# Side-chain swaps in a nanobody against a Salinigranum DUF7344 protein

The target was a DUF7344 domain-containing protein from Salinigranum, possibly a single domain of it: MSSHSATVDAQLPTTETGLTADELFGVITTARRRNVLSVLSRHEGSVTLASLASTLEAGDSGQWSTPSVTLHHLVLPELERTNLVNRDGDAVVLTDGGESVAAWLDAVEAS

The starting nanobody, numbered sequentially along its chain: DVQLQASGGGSVQAGGSLRLSCVASQNLPNSDIRGWYRQVPGSQRERVALILGSYTYYAGSVEGRFTISRDNAKNSIYLQMNNLKPEDSAVYYCRADGSNDYWGQGTQVTVSS

A model of the two together, with the target as the first chain:
């Protein structure tokens, strides 16, 4: 009987992020954080906080009631702390690690 | 609103098995993370096993002994718990985190020596 952590070929990006599996799941079990990674992965370069908030509000059927406040205080801090996004003033961008997590989420959810 | 109903807890001796069930009141998308957490009184809830699409995650303390599975036709997830130890005793909660964050009421698992 196998004790592995994956049932498909997609590998959790622990090497790319420098995070353990437990640390990664601590970050991504929150749907709002997954949504941010997904939205950012569709943009080239940085996105302003205001633009990100608008995109999340428009695309979410109830998860984002006050997206600018929620992003700034609840969602982005942990993504920044784990180096999945970088933030410089109002600009938000995926790191290489963040890109890897977003790609992995797409692959796992598609299967 | 989605309601989660957890069941299947009980008392067993060390080395025994239990199977937990969690039924959602409606179908949930595969993009939701669903799974099991557990809590001993006085401690924080700990992640036990999660399922996201086809990917499964297990806490190191349960890996190789517990298996999470999903039956979408029954809107259910399960936790098969084998080779149970006294330190597995806890209230087990199921969770679904997607558009909203839903928790079940919990089911008690007690493992005696």
């Amino acid at each position: 009987m196998s004790s592995h952590s994956a049932t498909v070929d997609a590998q959790l990006p622990t090497t790319e992020t420098g995070l353990t599996a437990d640390e990664l799941f601590g970050v991504i079990t929150t749907a709002r954080r997954r949504n941010v990674l997904s939205v950012l992965s569709r943009h080239e370069g940085s996105v302003t906080l205001a633009s990100l908030a608008s995109t999340l509000e428009a695309g979410d059927s109830g998860q984002w009631s006050t997206p600018s406040v929620t992003l700034h205080h609840l969602v982005l801090p942990e993504l920044e702390r784990t180096n999945l996004v970088n933030r410089d003033g109002d600009a938000v961008v995926l790191t290489d690690g963040g890109e890897s997590v977003a790609a992995w989420l797409d692959a796992v959810e598609a299967s | 609103d989605v309601q989660l109903q957890a069941s299947g807890g009980g008392s067993v001796q060390a080395g025994g098995s239990l199977r937990l069930s969690c039924v959602a009141s409606q179908n949930l998308p595969n993009s939701d993370i669903r799974g099991w957490y557990r809590q001993v009184p006085g401690s924080q809830r700990e992640r036990v096993a999660l399922i996201l699409g086809s990917y499964t995650y297990y806490a190191g303390s349960v890996e190789g002994r517990f298996t999470i599975s999903r039956d979408n036709a029954k809107n259910s997830i399960y936790l098969q718990m084998n080779n149970l130890k006294p330190e597995d005793s806890a209230v087990y909660y199921c969770r679904a985190d997607g558009s909203n964050d839903y928790w079940g009421q919990g089911t008690q698992v007690t493992v005696s020596s």

All structures and binding effects were predicted by computer, not measured.

1. The first candidate swapped the binder's Asp97 and Gly98, in CDR3, to Leu. Asp97 had hydrogen-bonded to the backbone of target Ala31 and, through its own backbone, to target Arg34; Gly98 had grazed both. On the matter of these swaps, predicted binding suffered greatly against the parent, the best design so far. No reliable complex emerged. Leucine's side chain cannot hydrogen-bond, and the added bulk may have crowded the loop.

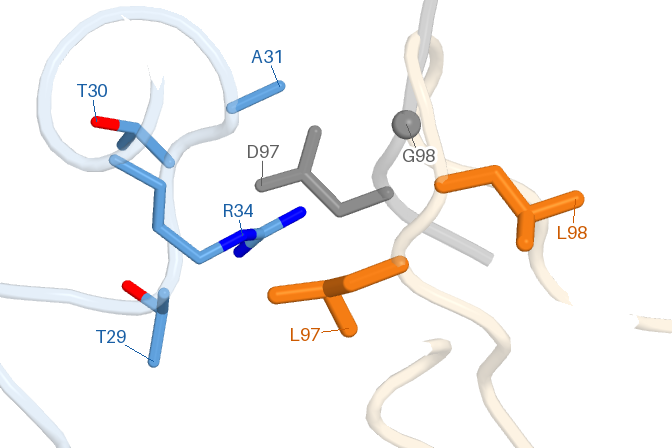
Asp97 to Leu and Gly98 to Leu near target Thr29, Ala31 and Arg34, with old side chains gray, new ones orange and target residues blue. Throughout, dashed lines are the polar contacts of just the one model drawn; the discussion ignores those that don't recur across predictions.

2. In CDR2, Tyr55 to Glu replaced a ring that lay against target Leu12, Phe25, Trp104 and Val108. As long as this swap was included, the candidate was expected to underperform the parent. Glu55 reached only Trp104, and binder Ser54 lost its hydrogen bond to target Ser111. New contacts from binder Ile33 to target Ile28 and binder Arg95 to target Thr29 apparently did not offset the poorer hydrophobic coverage.

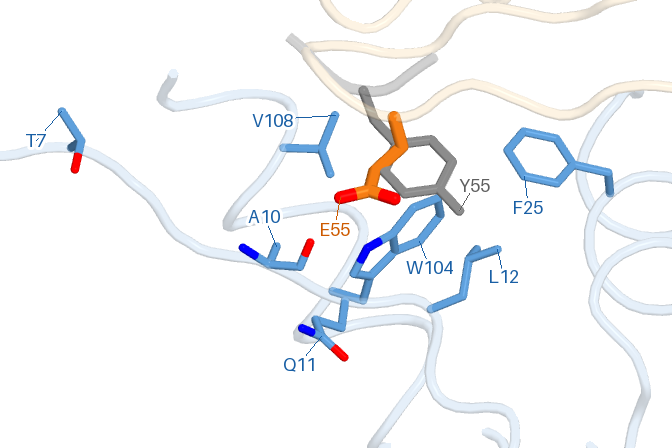
Tyr55 to Glu beside target Leu12, Phe25, Trp104 and Val108.

3. Asp97 to Asn and Gly98 to Arg altered the CDR3 pair facing target Ala31 and Arg34. The sequence containing them was predicted to bind more loosely. Asn97 hydrogen-bonded to the backbone of target Thr29 and Ala31 and touched Thr30, but lost the Arg34 bond; Arg98 merely brushed Ala31. Removing a negative charge and adding a positive one near target Arg34 may have been costly.

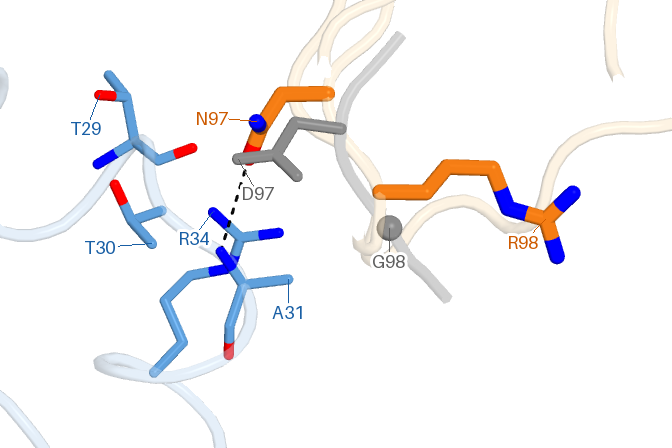
Asp97 to Asn and Gly98 to Arg near target Thr29, Thr30, Ala31 and Arg34.

4. Ser54 to Glu, in CDR2, was paired with Asp97 to Phe. The old residues had hydrogen-bonded to target Ser111 and to target Ala31 and Arg34, respectively. For this variant, computed binding strength shrank sharply, and the complex could not be modelled reliably. A phenyl ring probably suited the polar site at 97 poorly, though Glu54 may have contributed.

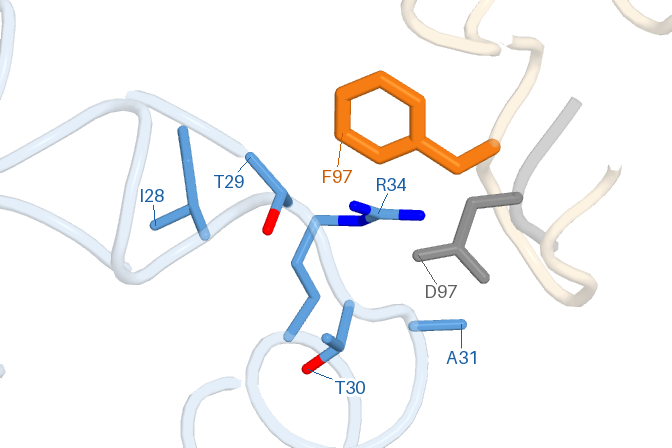
Asp97 to Phe near target Thr29, Ala31 and Arg34.

5. Ser54 to Met removed the hydroxyl that bonded to target Ser111. The swap was evaluated for its effect on binding, and the prediction was neutral, so the parent stayed. Met54 only skimmed target Val108, suggesting that this edge position, and its hydrogen bond, mattered little.

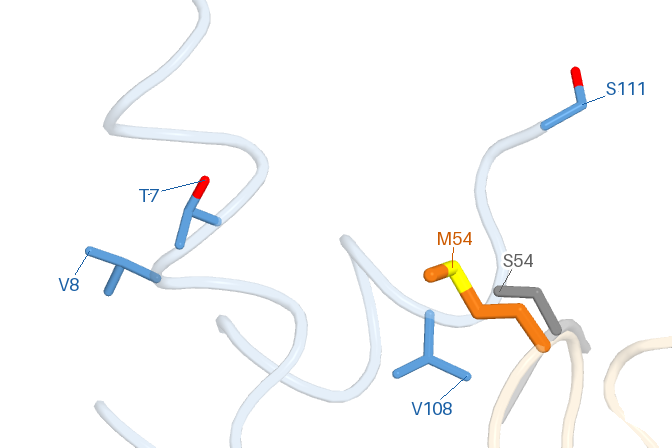
Ser54 to Met near target Val108 and Ser111.

6. Ile33 to His, in CDR1, came with Ser99 to Asn, in CDR3. Ile33 had rested on target Thr29 and Arg34, while Ser99 had grazed target Gln63. On the matter of this pair, modelled binding suffered. His33 kept only Thr29, and Asn99 settled against Gln63. Binder Leu52 traded target Val108 for Arg34, and binder Tyr57 lost target Asp22. The polar ring may have disturbed nearby packing, but neither swap was isolated.

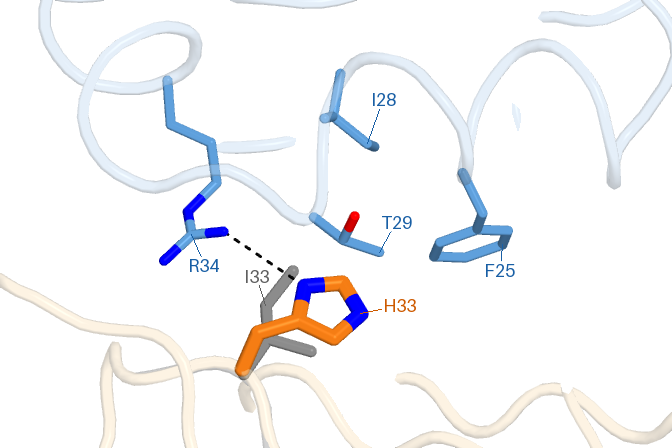
Ile33 to His near target Phe25, Thr29 and Arg34.

7. Ile33 to Trp enlarged the residue on target Thr29 and Arg34, while Tyr55 to Phe took the hydroxyl off the ring on target Leu12, Phe25, Trp104 and Val108. With both included, the candidate was expected to track the parent closely, and it was not retained. Trp33 turned to target Phe25 and Trp104, and Phe55 exchanged Leu12 for Val8. Binder Leu52 lost target Trp104, so hydrophobic contact seemed to have been redistributed rather than increased.

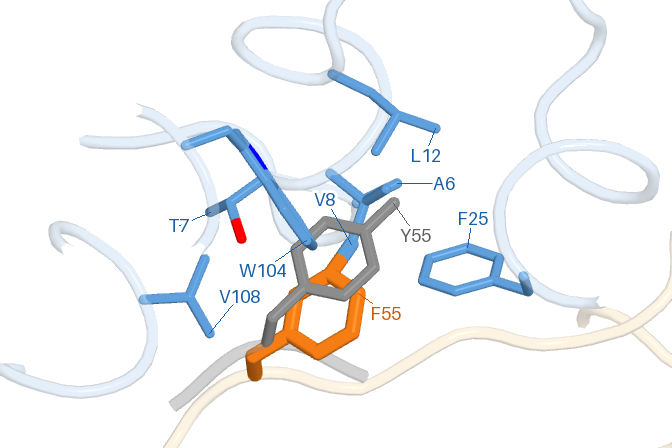
Tyr55 to Phe among target Val8, Leu12, Phe25, Trp104 and Val108.

8. Tyr55 to Asp again replaced the ring on the target's hydrophobic patch, and Thr56 to Ser changed a neighbor with no lasting target contact. The sequence containing both was predicted to bind far more loosely, with no dependable placement on the target. Aspartate, shorter than glutamate, probably brought charge to the patch with too little carbon to cover it.

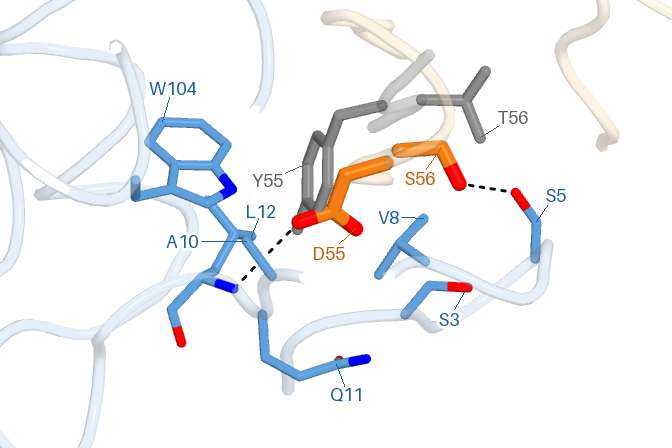
Tyr55 to Asp and Thr56 to Ser near target Val8, Leu12 and Trp104.

9. Tyr55 to Ser and Asp97 to Pro changed both the ring on target Phe25 and Trp104 and the link to target Ala31 and Arg34. For this variant, predicted binding strength fell steeply, and no trustworthy complex formed. Either swap could have been responsible: serine offers little packing surface, and proline restricts the backbone while lacking a carboxylate.

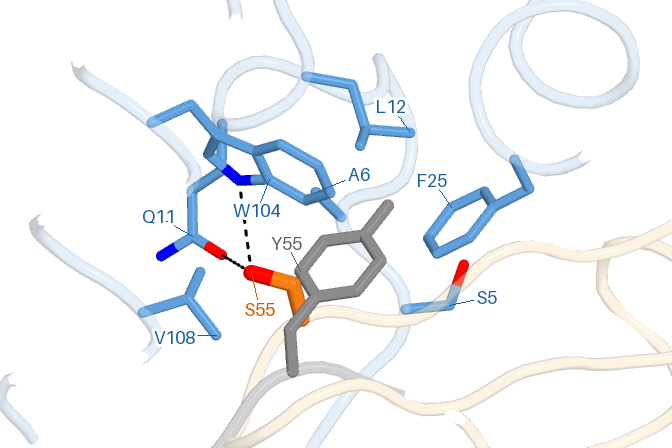
Tyr55 to Ser beside target Leu12, Phe25, Trp104 and Val108.

10. Gly53 to Leu added a side chain where CDR2 had grazed target Val108, and Asp97 to Asn neutralized the residue bonded to target Ala31 and Arg34. The pair was evaluated, and the computed call was strongly unfavorable, with no credible binding position. Asn97 had still allowed a complex in candidate 3, hinting that Leu53 crowded or distorted its loop.

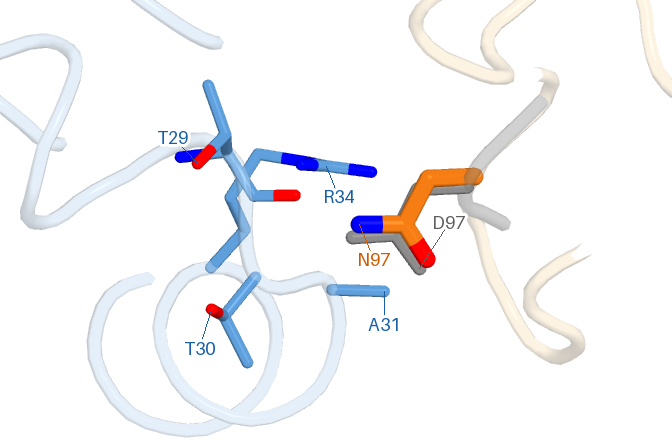
Asp97 to Asn, laid onto the parent's pose, near target Thr29, Ala31 and Arg34.

11. Tyr55 to Glu was combined with Tyr57 to Trp, also in CDR2. Tyr55 had covered the hydrophobic patch; Tyr57 had lain against target Ala21, Asp22 and Phe25 and hydrogen-bonded to Asp22. On the matter of these swaps, predicted binding improved, and the candidate became the parent. The binder shifted: Glu55 lay along target Leu12, Phe25 and Trp104, Trp57 rested on Phe25, and binder Asn30 gained packing and hydrogen bonds with target Glu109. Binder Arg47 lost its bond to the target Asp22 backbone, and binder Leu52 and Ser54 left target Val108 and Ser111. Since Glu55 alone had been unfavorable, Trp57 made the difference in this pairing, perhaps because its larger ring supported the new orientation.

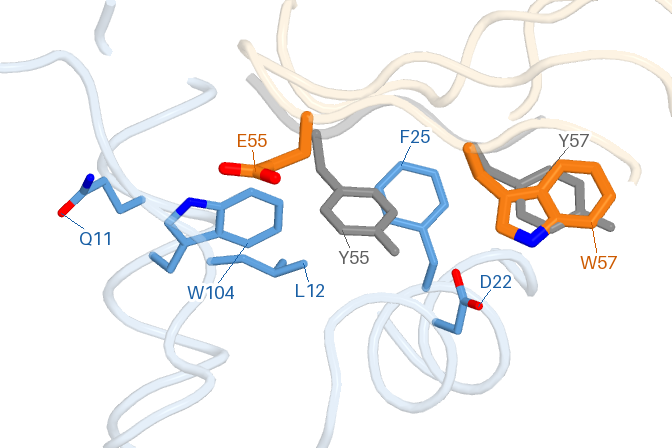
Tyr55 to Glu and Tyr57 to Trp, with the old binder laid onto the new pose, near target Leu12, Asp22, Phe25 and Trp104.

12. Ser31 to Asn changed a CDR1 residue that touched target Glu109 and hydrogen-bonded to it through both backbone and side chain. With this swap included, the candidate was expected to underperform the parent badly. No reliable complex was found. A small hydroxyl suits a close approach to a carboxylate, and the bulkier amide probably could not reproduce that geometry.

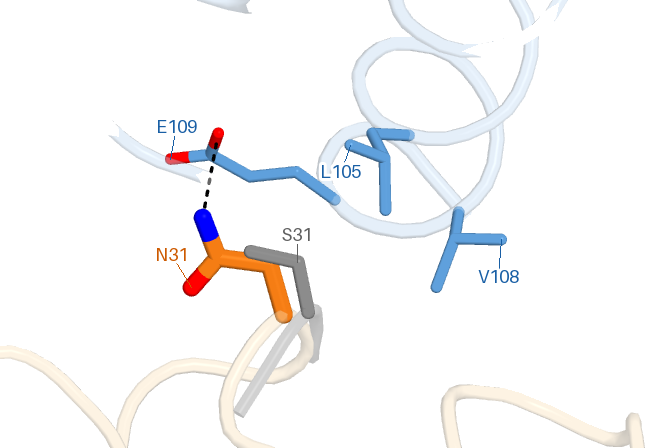
Ser31 to Asn near target Leu105, Val108 and Glu109.

13. Trp57 to Ile removed the ring on target Phe25, and Asp97 to Lys reversed the charge of a residue whose backbone bonded to target Arg34. The sequence containing them was predicted to bind much more loosely, and its placement was uncertain. Lost aromatic packing and repulsion from Arg34 were both plausible causes.

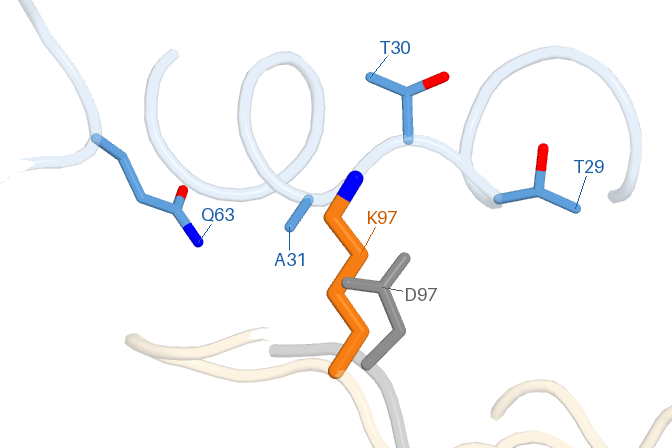
Asp97 to Lys, laid onto the parent's pose, near target Thr29, Thr30, Ala31 and Gln63.

14. Leu52 to Ile reshaped a CDR2 side chain lying against target Phe25, Ile28 and Trp104, while Asn100 to Gly trimmed a CDR3 residue that brushed target Ser61. For this variant, modelled binding strength grew, and both swaps were carried forward. Ile52 kept Phe25 and Trp104, and Gly100 made no lasting contact. Binder Glu55 gained contact with target Gln11 and a hydrogen bond to the Leu12 backbone, and binder Trp57 bonded to target Asp22. The gain may have come from better seating of CDR2, though neither swap could be credited alone.

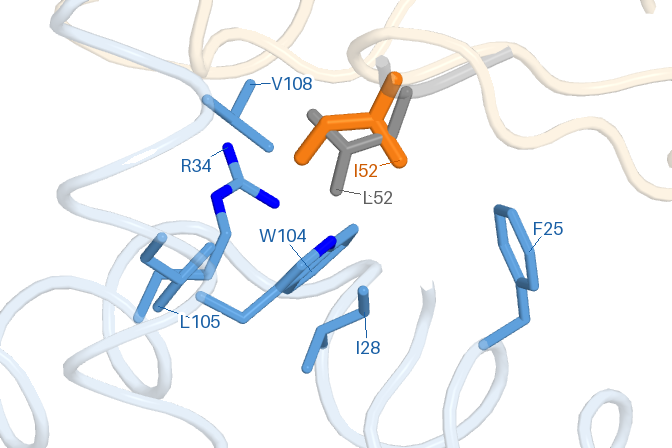
Leu52 to Ile beside target Phe25, Ile28 and Trp104.

15. Ile33 to Leu was paired with Leu50 to Ser, in CDR2. Ile33 had touched target Thr29 and Arg34, and Leu50 had rested on target Phe25. The pair was evaluated, and the computed call was neutral, leaving the parent in place. Leu33 kept Thr29, Ser50 still reached Phe25, and binder Ile52 regained target Ile28. The swaps could have been individually harmless or mutually offsetting.

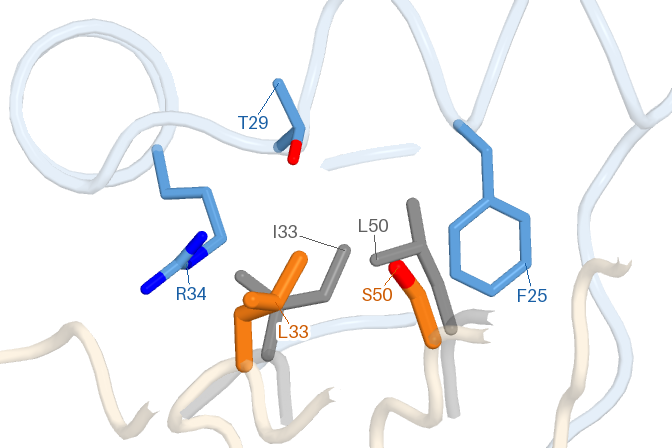
Ile33 to Leu and Leu50 to Ser near target Phe25, Thr29 and Arg34.

16. Ile33 to Leu was then made alone, at the residue touching target Thr29 and Arg34. On the matter of this swap, predicted binding improved, and it was kept. Leu33 touched only Thr29, but binder Ile52 again reached target Ile28, and binder Asn30 bonded to the backbone of target Val108. Moving the side-chain branch probably let neighbors settle more closely. By comparison, Ser50 had cancelled the gain in candidate 15, presumably by covering target Phe25 less well.

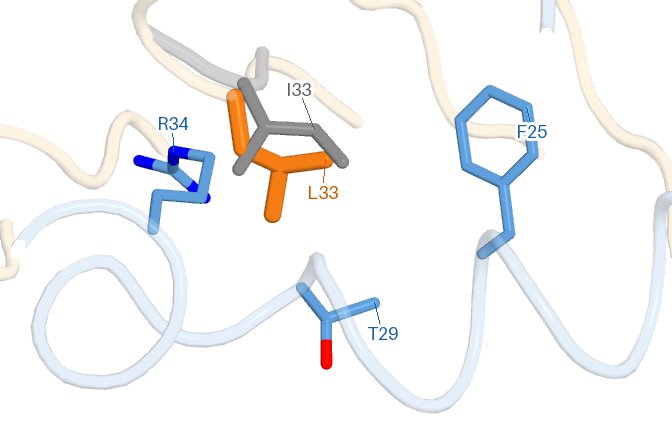
Ile33 to Leu near target Phe25, Thr29 and Arg34.

Candidate 16 was the best overall, with a confidently modelled interface and predicted binding far better than the start. It carried Ile33 to Leu, Leu52 to Ile, Tyr55 to Glu, Tyr57 to Trp and Asn100 to Gly: DVQLQASGGGSVQAGGSLRLSCVASQNLPNSDLRGWYRQVPGSQRERVALIIGSETWYAGSVEGRFTISRDNAKNSIYLQMNNLKPEDSAVYYCRADGSGDYWGQGTQVTVSS

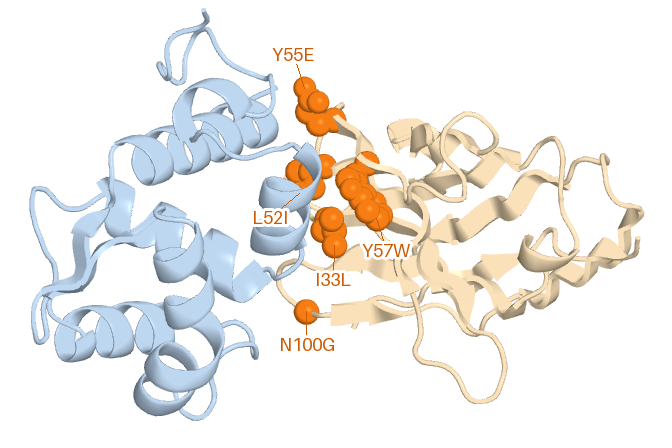
The final complex, with the target pale blue, the binder pale orange and side chains that differ from the start as orange spheres.

The predictions favored covering the target's Phe25, Ile28 and Trp104 with CDR2, using aliphatic side chains at binder positions 50 and 52 and tryptophan at 57. Position 55 accepted an aromatic ring or, when partnered with Trp57, a glutamate long enough to lie along the patch and reach the target Leu12 backbone. Leucine was preferred at binder position 33, against target Thr29.

Around that core, the predictions favored small polar residues: binder Asn30 and Ser31 at target Glu109, and binder Asp97 at target Ala31 and Arg34. Every candidate that replaced Asp97 fared worse, although each carried a second swap. The clearest things to avoid were asparagine at binder position 31, serine at 50 and glutamate at 55 without Trp57. Short polar residues at 55 and bulk at Gly53 or Gly98 also looked unfavorable, but only on the evidence of paired swaps.